# Fitting an antibody to a response regulator

How does a binder cover a greasy patch that has charges running through it? This site on a two-component system response regulator from the DPANN group sets leucines beside glutamates, lysines and arginines. Covering the former risks stripping water from the latter and leaving them without partners.

Target: MHSKIMIVDDEEDTVGLIKTLLKKEGYDVVTASSASECLKRLKEDGIDLILLDILMPEMSGRDLCIKLRKSREPYRGKIIYLSVIELLEYRKKYGKEELQKLNISDYITKPFDNRDLIRRVNAILA

Starting antibody Fv: VH: QVQLVQSGAEVKKPGASVKVSCKASGYTSRKSFMHWVRQAPGQGLEWMGWILLGDGDTNYAQKVQGRVTMTADTSTSTAYMDLRSLRSDDTAVYYCARRVQGNQLSVWGQGTTVTVSS VL: DIVMTQTPLSLSVTPGQPASISCKSSQSVLKIFNIIFLYWYLQKPGQPPQLLIYEASKRASGVPDRFSGSGSGTDFTLKISRVEAEDVGIYYCMQGDDGLRTFGQGTKVEIK

Computed backbone of the complex, before any changes:
């Protein structure tokens, strides 16, 4: 039984790289290029971890995360933000406590080191 | 491999403005931060601020707030730092820098010397 | 305002000998998700700075393993296990807090 990870990001090259890395580690991987595609796939699949980009067209990953945590059937799995927005800037803009209030398990800033990404995903899913 | 190439040296009088350019080449994300750091002669490094490329958001160090404008032209992969109302203590080498592969400020331009003298 | 204080400000080392540089912060350096926002740079003569260490202890790509970083809270150390001629330059620590970046004043390393 392999943990299933969803990558939610509108940048195809980034999605392709991460999918390859995670499949090589033995994870099942699904992708969504938008917030709406993410919501559809969550109805169909059991997802253990979402890697979630913040800067996306139409609905940001942050707005999606709020929706996921506060819906009638909330997503109860793990979420890691994976974003070009630096962690320090996120905290300055949205407050020091928001990551904890939304139950975000980690924050990985793009561009990332491939080995570091894998280590941090493994740590969250272990 | 990302490389940052900056515009050439400038000599300015007090009260003038200077606009330094920084062109990225090689693979680059269109959604990334470009930082500006300066170094006065014989002094240490001083962070000036950043611009989020593609978005245009900026964050400036307090010391230069009100005198600096950072912009970018994504079509040419070029960032700009415009410093106004120059003083003699703005004489420095100005660097652009950005992240690559998760490291903070891991790629730096060659530097642009700006001399402010009467 | 966070002040980063490096010691020593100048260090003269016999080739092959170890070197140690201290960086002390006036306030605890930010740590989130086990990420310590403390960095080390080397500026070789006539060159722009180059990143050596990120997250207090992780070597940047291409940095030799003779460089190591350690520390937490307010006290951080860069060690060079055996100094080589190419290691000459000015070493800076840097911290990130509230979206700001603050460099230490620098430590000049020279060969005897």
């Amino acid at each position: 039984m392999h943990s299933k990870i969803m990558i939610v990001d509108d940048e195809e090259d980034t999605v392709g790289l991460i999918k390859t890395l995670l499949k090589k580690e033995g994870y099942d991987v699904v992708t969504a290029s938008s917030a709406s595609e993410c919501l559809k796939r969550l109805k169909e699949d059991g997802i253990d971890l979402i890697l979630l980009d913040i800067l996306m067209p139409e609905m940001s990953g942050r707005d999606l995360c709020i929706k996921l945590r506060k819906s009638r059937e909330p997503y109860r799995g793990k979420i890691i933000y994976l974003s070009v927005i630096e962690l320090l800037e996120y905290r300055k803009k949205y407050g020091k406590e928001e990551l904890q209030k939304l139950n975000i398990s980690d924050y990985i800033t793009k561009p990332f080191d491939n080995r570091d990404l894998i280590r941090r995903v493994n740590a969250i899913l272990a | 491999q990302v490389q940052l190439v900056q515009s050439g040296a400038e000599v300015k009088k007090p009260g003038a403005s200077v606009k330094v350019s920084c062109k990225a080449s090689g693979y680059t994300s269109r959604k990334s931060f470009m930082h500006w750091v300066r170094q006065a002669p014989g002094q240490g490094l001083e962070w000036m601020g950043w611009i989020l490329l593609g978005d245009g958001d900026t964050n400036y160090a307090q010391k230069v707030q009100g005198r600096v404008t950072m912009t970018a032209d994504t079509s040419t992969s070029t960032a700009y730092m415009d410093l106004r109302s120059l003083r003699s203590d703005d004489t420095a080498v100005y660097y652009c820098a950005r992240r690559v592969q998760g490291n903070q400020l891991s790629v730096w331009g060659q530097g642009t010397t700006v001399t402010v003298s009467s | 305002d966070i002040v980063m204080t490096q010691t020593p400000l100048s260090l003269s080392v016999t080739p092959g000998q170890p070197a140690s540089i201290s960086c002390k912060s006036s306030q605890s350096v930010l740590k989130i998700f086990n990420i310590i926002f403390l960095y080390w740079y080397l500026q070789k003569p006539g060159q722009p700075p180059q990143l050596l260490i990120y997250e207090a202890s992780k070597r940047a790509s291409g940095v030799p393993d003779r460089f190591s970083g350690s520390g937490s809270g307010t006290d951080f150390t860069l060690k060079i296990s055996r100094v080589e001629a190419e290691d000459v330059g000015i070493y800076y620590c840097m911290q990130g807090d509230d979206g700001l970046r603050t460099f230490g004043q620098g430590t000049k390393v020279e060969i005897k």

All structures and binding effects here are computed, not measured, and may be mistaken. Binder residues carry VH or VL, and the rest belong to the target. Numbering runs sequentially along each chain. Each mutant is built on and compared with the incumbent, the best design so far.

## VH W50H

VH Trp50 rests against Glu89 and hydrogen-bonds to it. Does histidine here weaken the interaction?

No, the predicted interaction is essentially unaffected, and the incumbent stays. Histidine keeps both contacts, suggesting that a smaller ring with a donor can do this job.

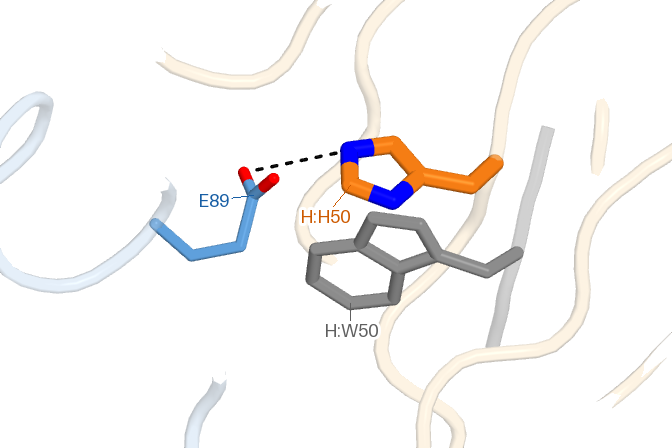
VH W50H beside Glu89, with the old side chain gray, the new one orange and the target blue. Each close-up shows one of several predicted models, with close polar atoms joined by dashes; the text follows the consensus of the predictions, so the two can differ.

## VL L30K/E55D

VL Leu30 grazes Leu88 and Arg91, while VL Glu55 sits near the similarly charged Asp116. Would lysine and aspartate help or hurt?

Hurt, and badly, in the prediction. No reliable pose emerges. Arg91 may repel the lysine, but neither edit can be blamed alone.

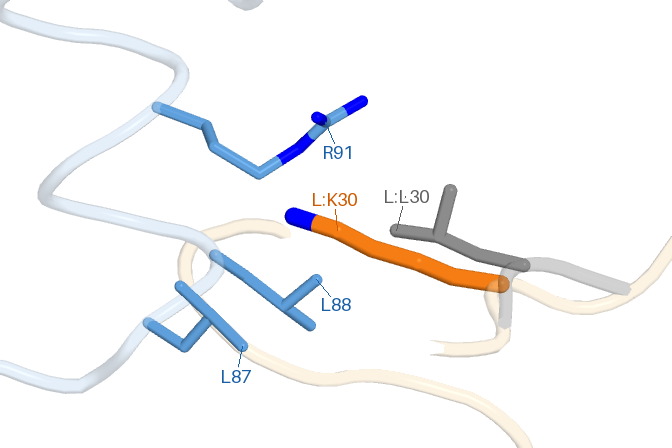
VL L30K, laid onto the earlier pose, near Leu87, Leu88 and Arg91.

## VH K31N

VH Lys31 forms a salt bridge with Asp10, hydrogen-bonds to the Leu55 backbone and lies against Leu55 and Val84. Is asparagine an upgrade or a downgrade?

A steep predicted downgrade, with the binder's placement left uncertain. A short, neutral side chain probably cannot replace lysine's reach and charge.

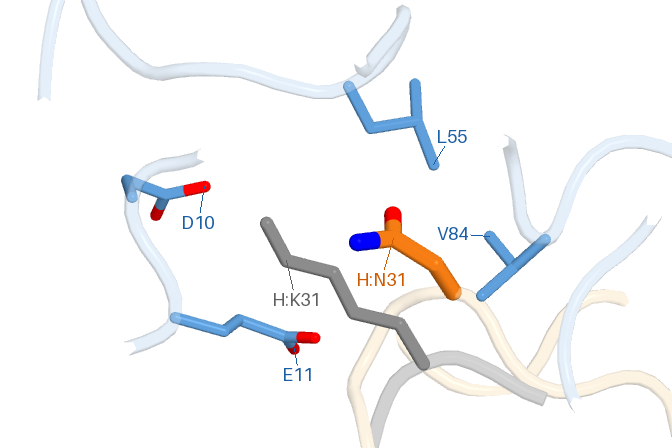
VH K31N, laid onto the earlier pose, near Asp10, Glu11, Leu55 and Val84.

## VL D97Y/R101T

VL Asp97 brushes Leu88, and VL Arg101 forms salt bridges with Glu86 and Glu89. Do tyrosine and threonine weaken the interaction?

Yes, the modelled interaction weakens greatly, and no trustworthy pose remains. Losing the salt bridges is a plausible cause, though the bulky tyrosine could contribute.

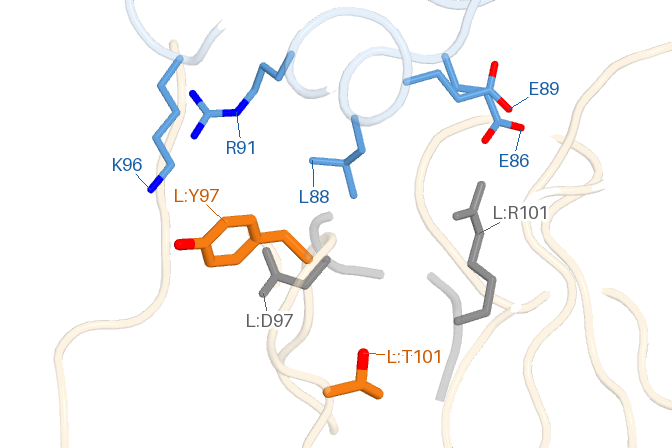
VL D97Y/R101T with Glu86, Leu88, Glu89 and Arg91.

## VL F33M

VL Phe33, in CDR-L1, nestles among the target's Leu99, Ile104, Ser105, Asp106 and Tyr107. Would methionine help or hurt?

It is predicted to hurt severely. Methionine retains only Leu99 and Asp106, and VH Lys31 loses its salt bridge and hydrogen bond. This patch seems to prefer a broad ring to a flexible chain.

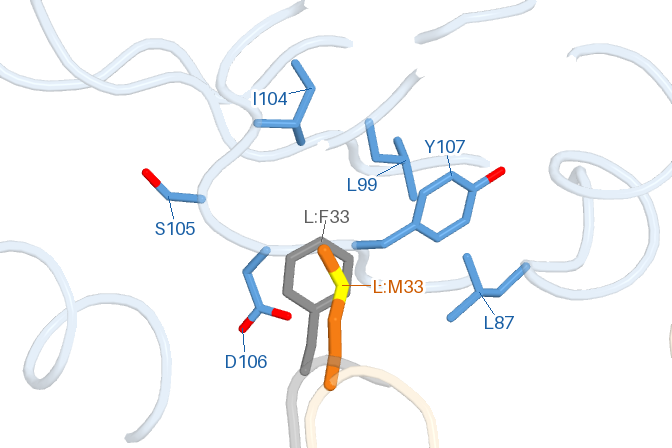
VL F33M among the target's Leu99, Ile104, Ser105, Asp106 and Tyr107.

## VH V100I

VH Val100, in CDR-H3, just reaches Pro111. Is isoleucine an upgrade or a downgrade?

Neither; a sideways move in predicted binding, so valine stays. The contact remains marginal, and the extra carbon apparently finds little to cover.

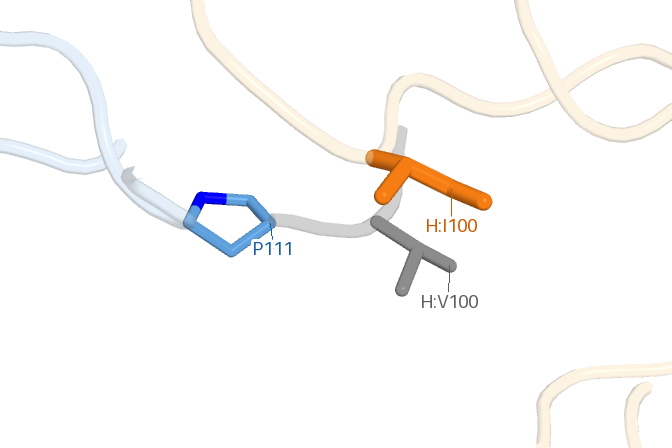
VH V100I beside Pro111.

## VH G54Y

VH Gly54, in CDR-H2, has no lasting contact with the target. Does tyrosine weaken the interaction?

No, the predicted interaction tightens, and this mutant becomes the incumbent. The ring settles against Leu55, plausibly burying more nonpolar surface. VH Lys31 also gains contact with Glu11 and a salt bridge to Asp53, while VH Phe33 leaves Glu86 and VH Arg99 leaves Thr109.

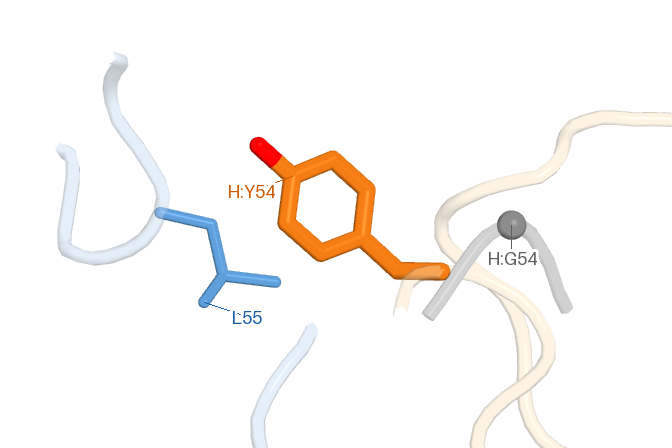
VH G54Y beside Leu55.

## VL G96E/D97N

VL Gly96 and VL Asp97, in CDR-L3, both skim Leu88. Would glutamate and asparagine help or hurt?

Hurt, by the computed result. The asparagine still skims Leu88, but the glutamate lands near Glu86, and VL Asp98 stops packing against Arg91 and Lys92. Repulsion is a reasonable suspect, although the edits are not separated.

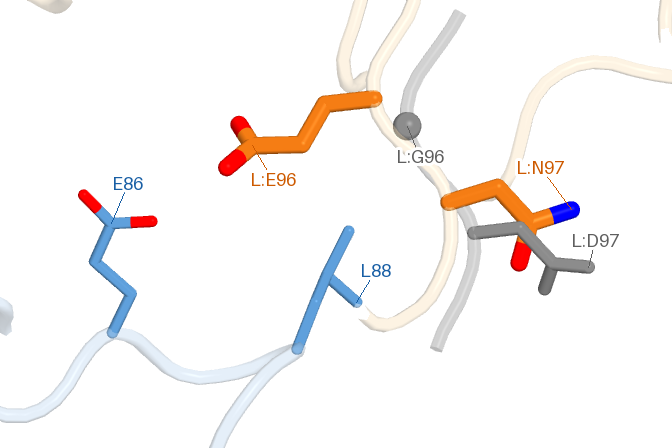
VL G96E/D97N near Glu86 and Leu88.

## VL F33R/G96D

VL Phe33 now lies against Leu87, Ser105, Asp106 and Tyr107, and VL Gly96 grazes Leu88. Is the mutant with arginine and aspartate an upgrade or a downgrade?

A predicted downgrade. Arginine only brushes Ser105, while aspartate meets Leu88 but sits near Glu86. Lost ring contacts and repulsion between acids may both matter.

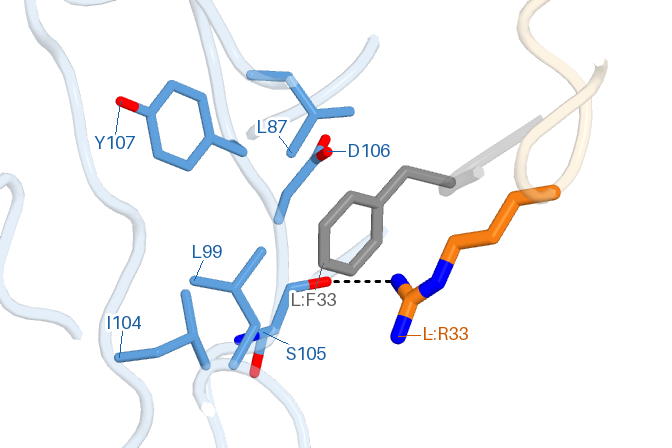
VL F33R with Leu87, Ser105, Asp106 and Tyr107.

## VL L30A

VL Leu30 makes only glancing contact with Leu88 and Arg91. Does trimming it to alanine weaken the interaction?

Yes, the modelled interaction weakens. Alanine still grazes Leu88, and new contacts appear elsewhere, so the contacts do not readily explain the loss.

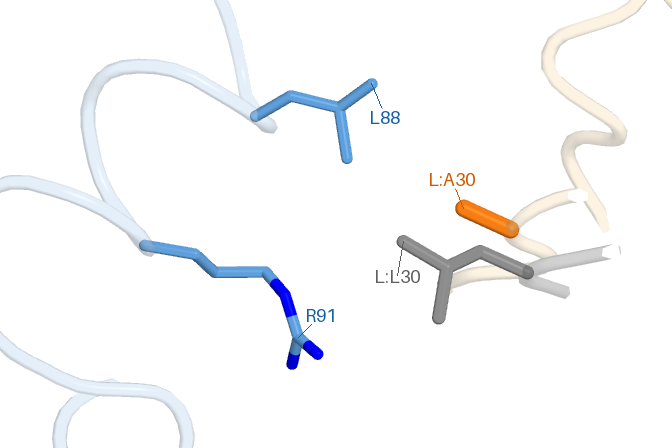
VL L30A near Leu88 and Arg91.

## VH W50K

VH Trp50 still offers Glu89 a ring and a hydrogen bond. Would lysine help or hurt?

Hurt, with a large predicted loss. Lysine forms salt bridges with Glu86 and Glu89, but VL Arg101 loses its bridge to Glu89, and VL Asp98 its bridge to Arg91. New ion pairs may merely displace old ones, and the tolerance for histidine suggests that a ring matters here.

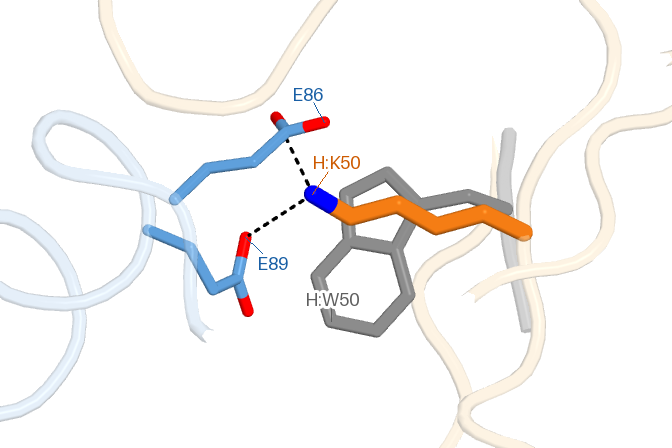
VH W50K near Glu86 and Glu89.

## VL I32E

VL Ile32 leans on Leu87 and Arg91. Is glutamate an upgrade or a downgrade?

A downgrade in predicted binding. Glutamate keeps Leu87 and forms a salt bridge with Arg91, but VL Asp98 loses its packing against Arg91 and Lys92. The bridge may not repay the cost of partly burying a charge.

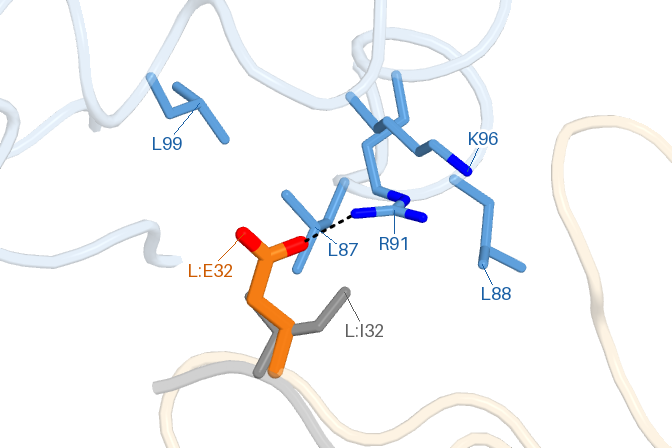
VL I32E with Leu87, Leu88 and Arg91.

## VH R99I/VL G99W

In the incumbent, VH Arg99 scarcely reaches Glu86, and VL Gly99 skims Leu88, Glu89 and Lys92. Do isoleucine and tryptophan weaken the interaction?

No, the computed interaction tightens, and both edits carry forward. The isoleucine only grazes Glu86, while the tryptophan lies against Lys92. The binder also shifts: VH Phe33 meets Leu88, VH Trp50 meets Lys92 and VH Leu52 meets Glu89, as VH Lys31 releases Asp10, Glu11 and Asp53. The gain may come from this new fit along the helix.

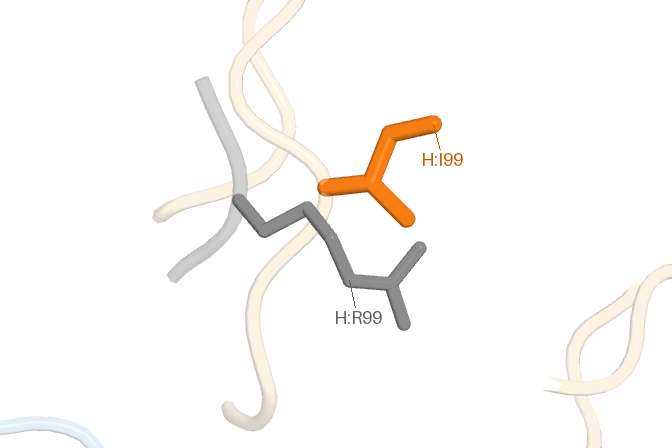
VH R99I, with the old binder laid onto the new pose and no target residue close enough to draw.

## VH I99R

VH Ile99 has only that faint contact with Glu86. Would restoring arginine, with VL Trp99 retained, help or hurt?

Hurt, and the predicted loss is large. Arginine forms a salt bridge with Glu86 and hydrogen-bonds to the backbones of Val84 and Lys110. Yet the binder moves, recovering the VH Lys31 contacts and surrendering the new helix packing. Isoleucine therefore matters in this background, perhaps because arginine draws the binder into a less favorable pose.

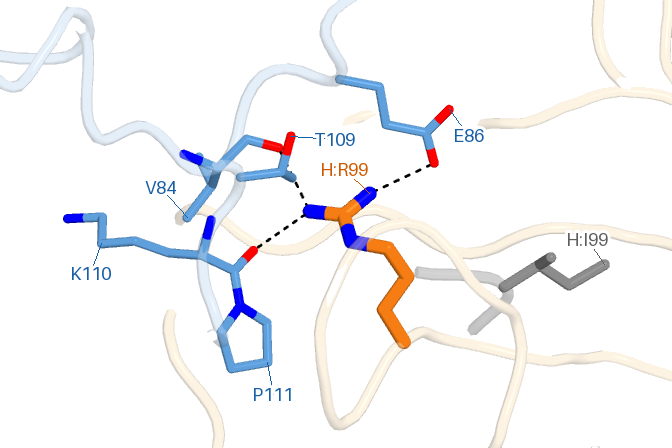
VH I99R, with the old binder laid onto the new pose, near Val84, Glu86 and Lys110.

## VL D98G

VL Asp98 now forms salt bridges with Arg91 and Lys96 and rests against the latter. Is glycine an upgrade or a downgrade?

A major predicted downgrade. Glycine merely brushes Leu88, Glu89 and Lys92. The pose shifts, parting VH Phe33 from Leu88 and costing VH Asp57 its packing against Lys92. The acid probably helps anchor CDR-L3.

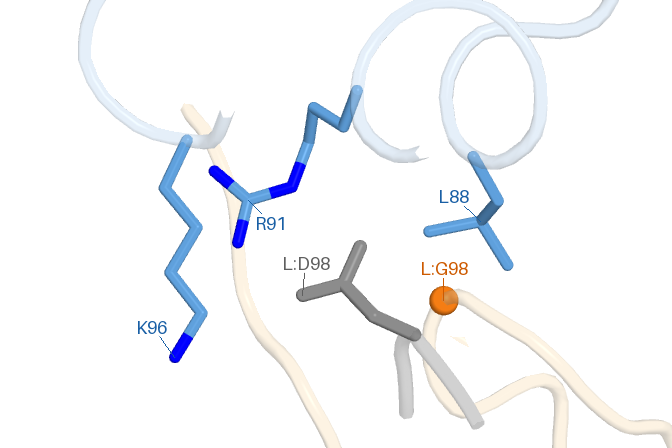
VL D98G near Leu88, Arg91 and Lys96.

## VL D98E

Take the same VL Asp98, paired with Arg91 and Lys96. Does lengthening it to glutamate weaken the interaction?

No, the predicted interaction tightens, and the edit is kept. Glutamate gives up Lys96 but holds the Arg91 bridge and lies along Leu88, Arg91 and Lys92. Its extra methylene seems to let it pair charges and pack at once.

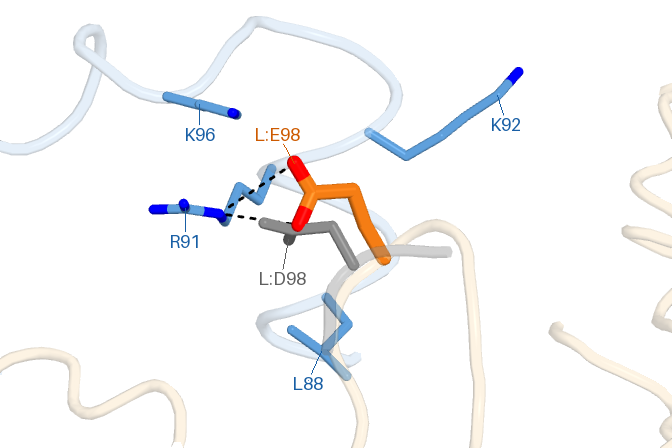
VL D98E with Leu88, Arg91, Lys92 and Lys96.

## What does this target want?

The best design carries VH G54Y/R99I and VL D98E/G99W. It is predicted to bind far better than the start, with a confidently modelled interface.

Final sequence: VH: QVQLVQSGAEVKKPGASVKVSCKASGYTSRKSFMHWVRQAPGQGLEWMGWILLYDGDTNYAQKVQGRVTMTADTSTSTAYMDLRSLRSDDTAVYYCARIVQGNQLSVWGQGTTVTVSS VL: DIVMTQTPLSLSVTPGQPASISCKSSQSVLKIFNIIFLYWYLQKPGQPPQLLIYEASKRASGVPDRFSGSGSGTDFTLKISRVEAEDVGIYYCMQGDEWLRTFGQGTKVEIK

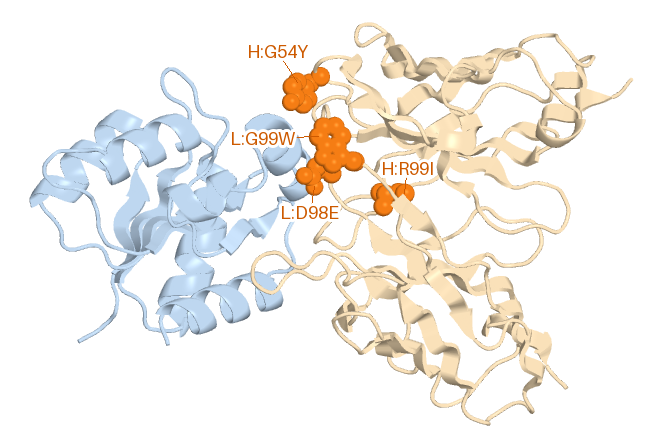
The final complex, with the target pale blue, the binder pale orange and side chains that differ from the start as orange spheres.

The predictions favor an aromatic ring at VL 33 against the target's Leu99 and Ile104 through Tyr107, with nonpolar cover for Leu87 and Leu88 from VL Ile32, VL Phe37 and VH Phe33. They favor an acid at VL 98, preferably glutamate, facing Arg91. Lys92 is surrounded by VH Trp50, VH Leu52 and VL Trp99, and pairs with VH Asp57. VH Arg30 and VH Ser32 supply partners for Glu86, as VL Lys58 does for Asp116.

Some preferences depend on the pose. VH Lys31 and VH Tyr54 are favored before the shift, though neither is among the main final contacts. Isoleucine at VH 99 and leucine at VL 30 are preferred despite touching little.

The predictions discourage giving up the rings at VL 33 and VH 50 and, more tentatively, adding acids near Glu86. They also warn against judging an edit by its new salt bridge, since the packing lost elsewhere may be worth more.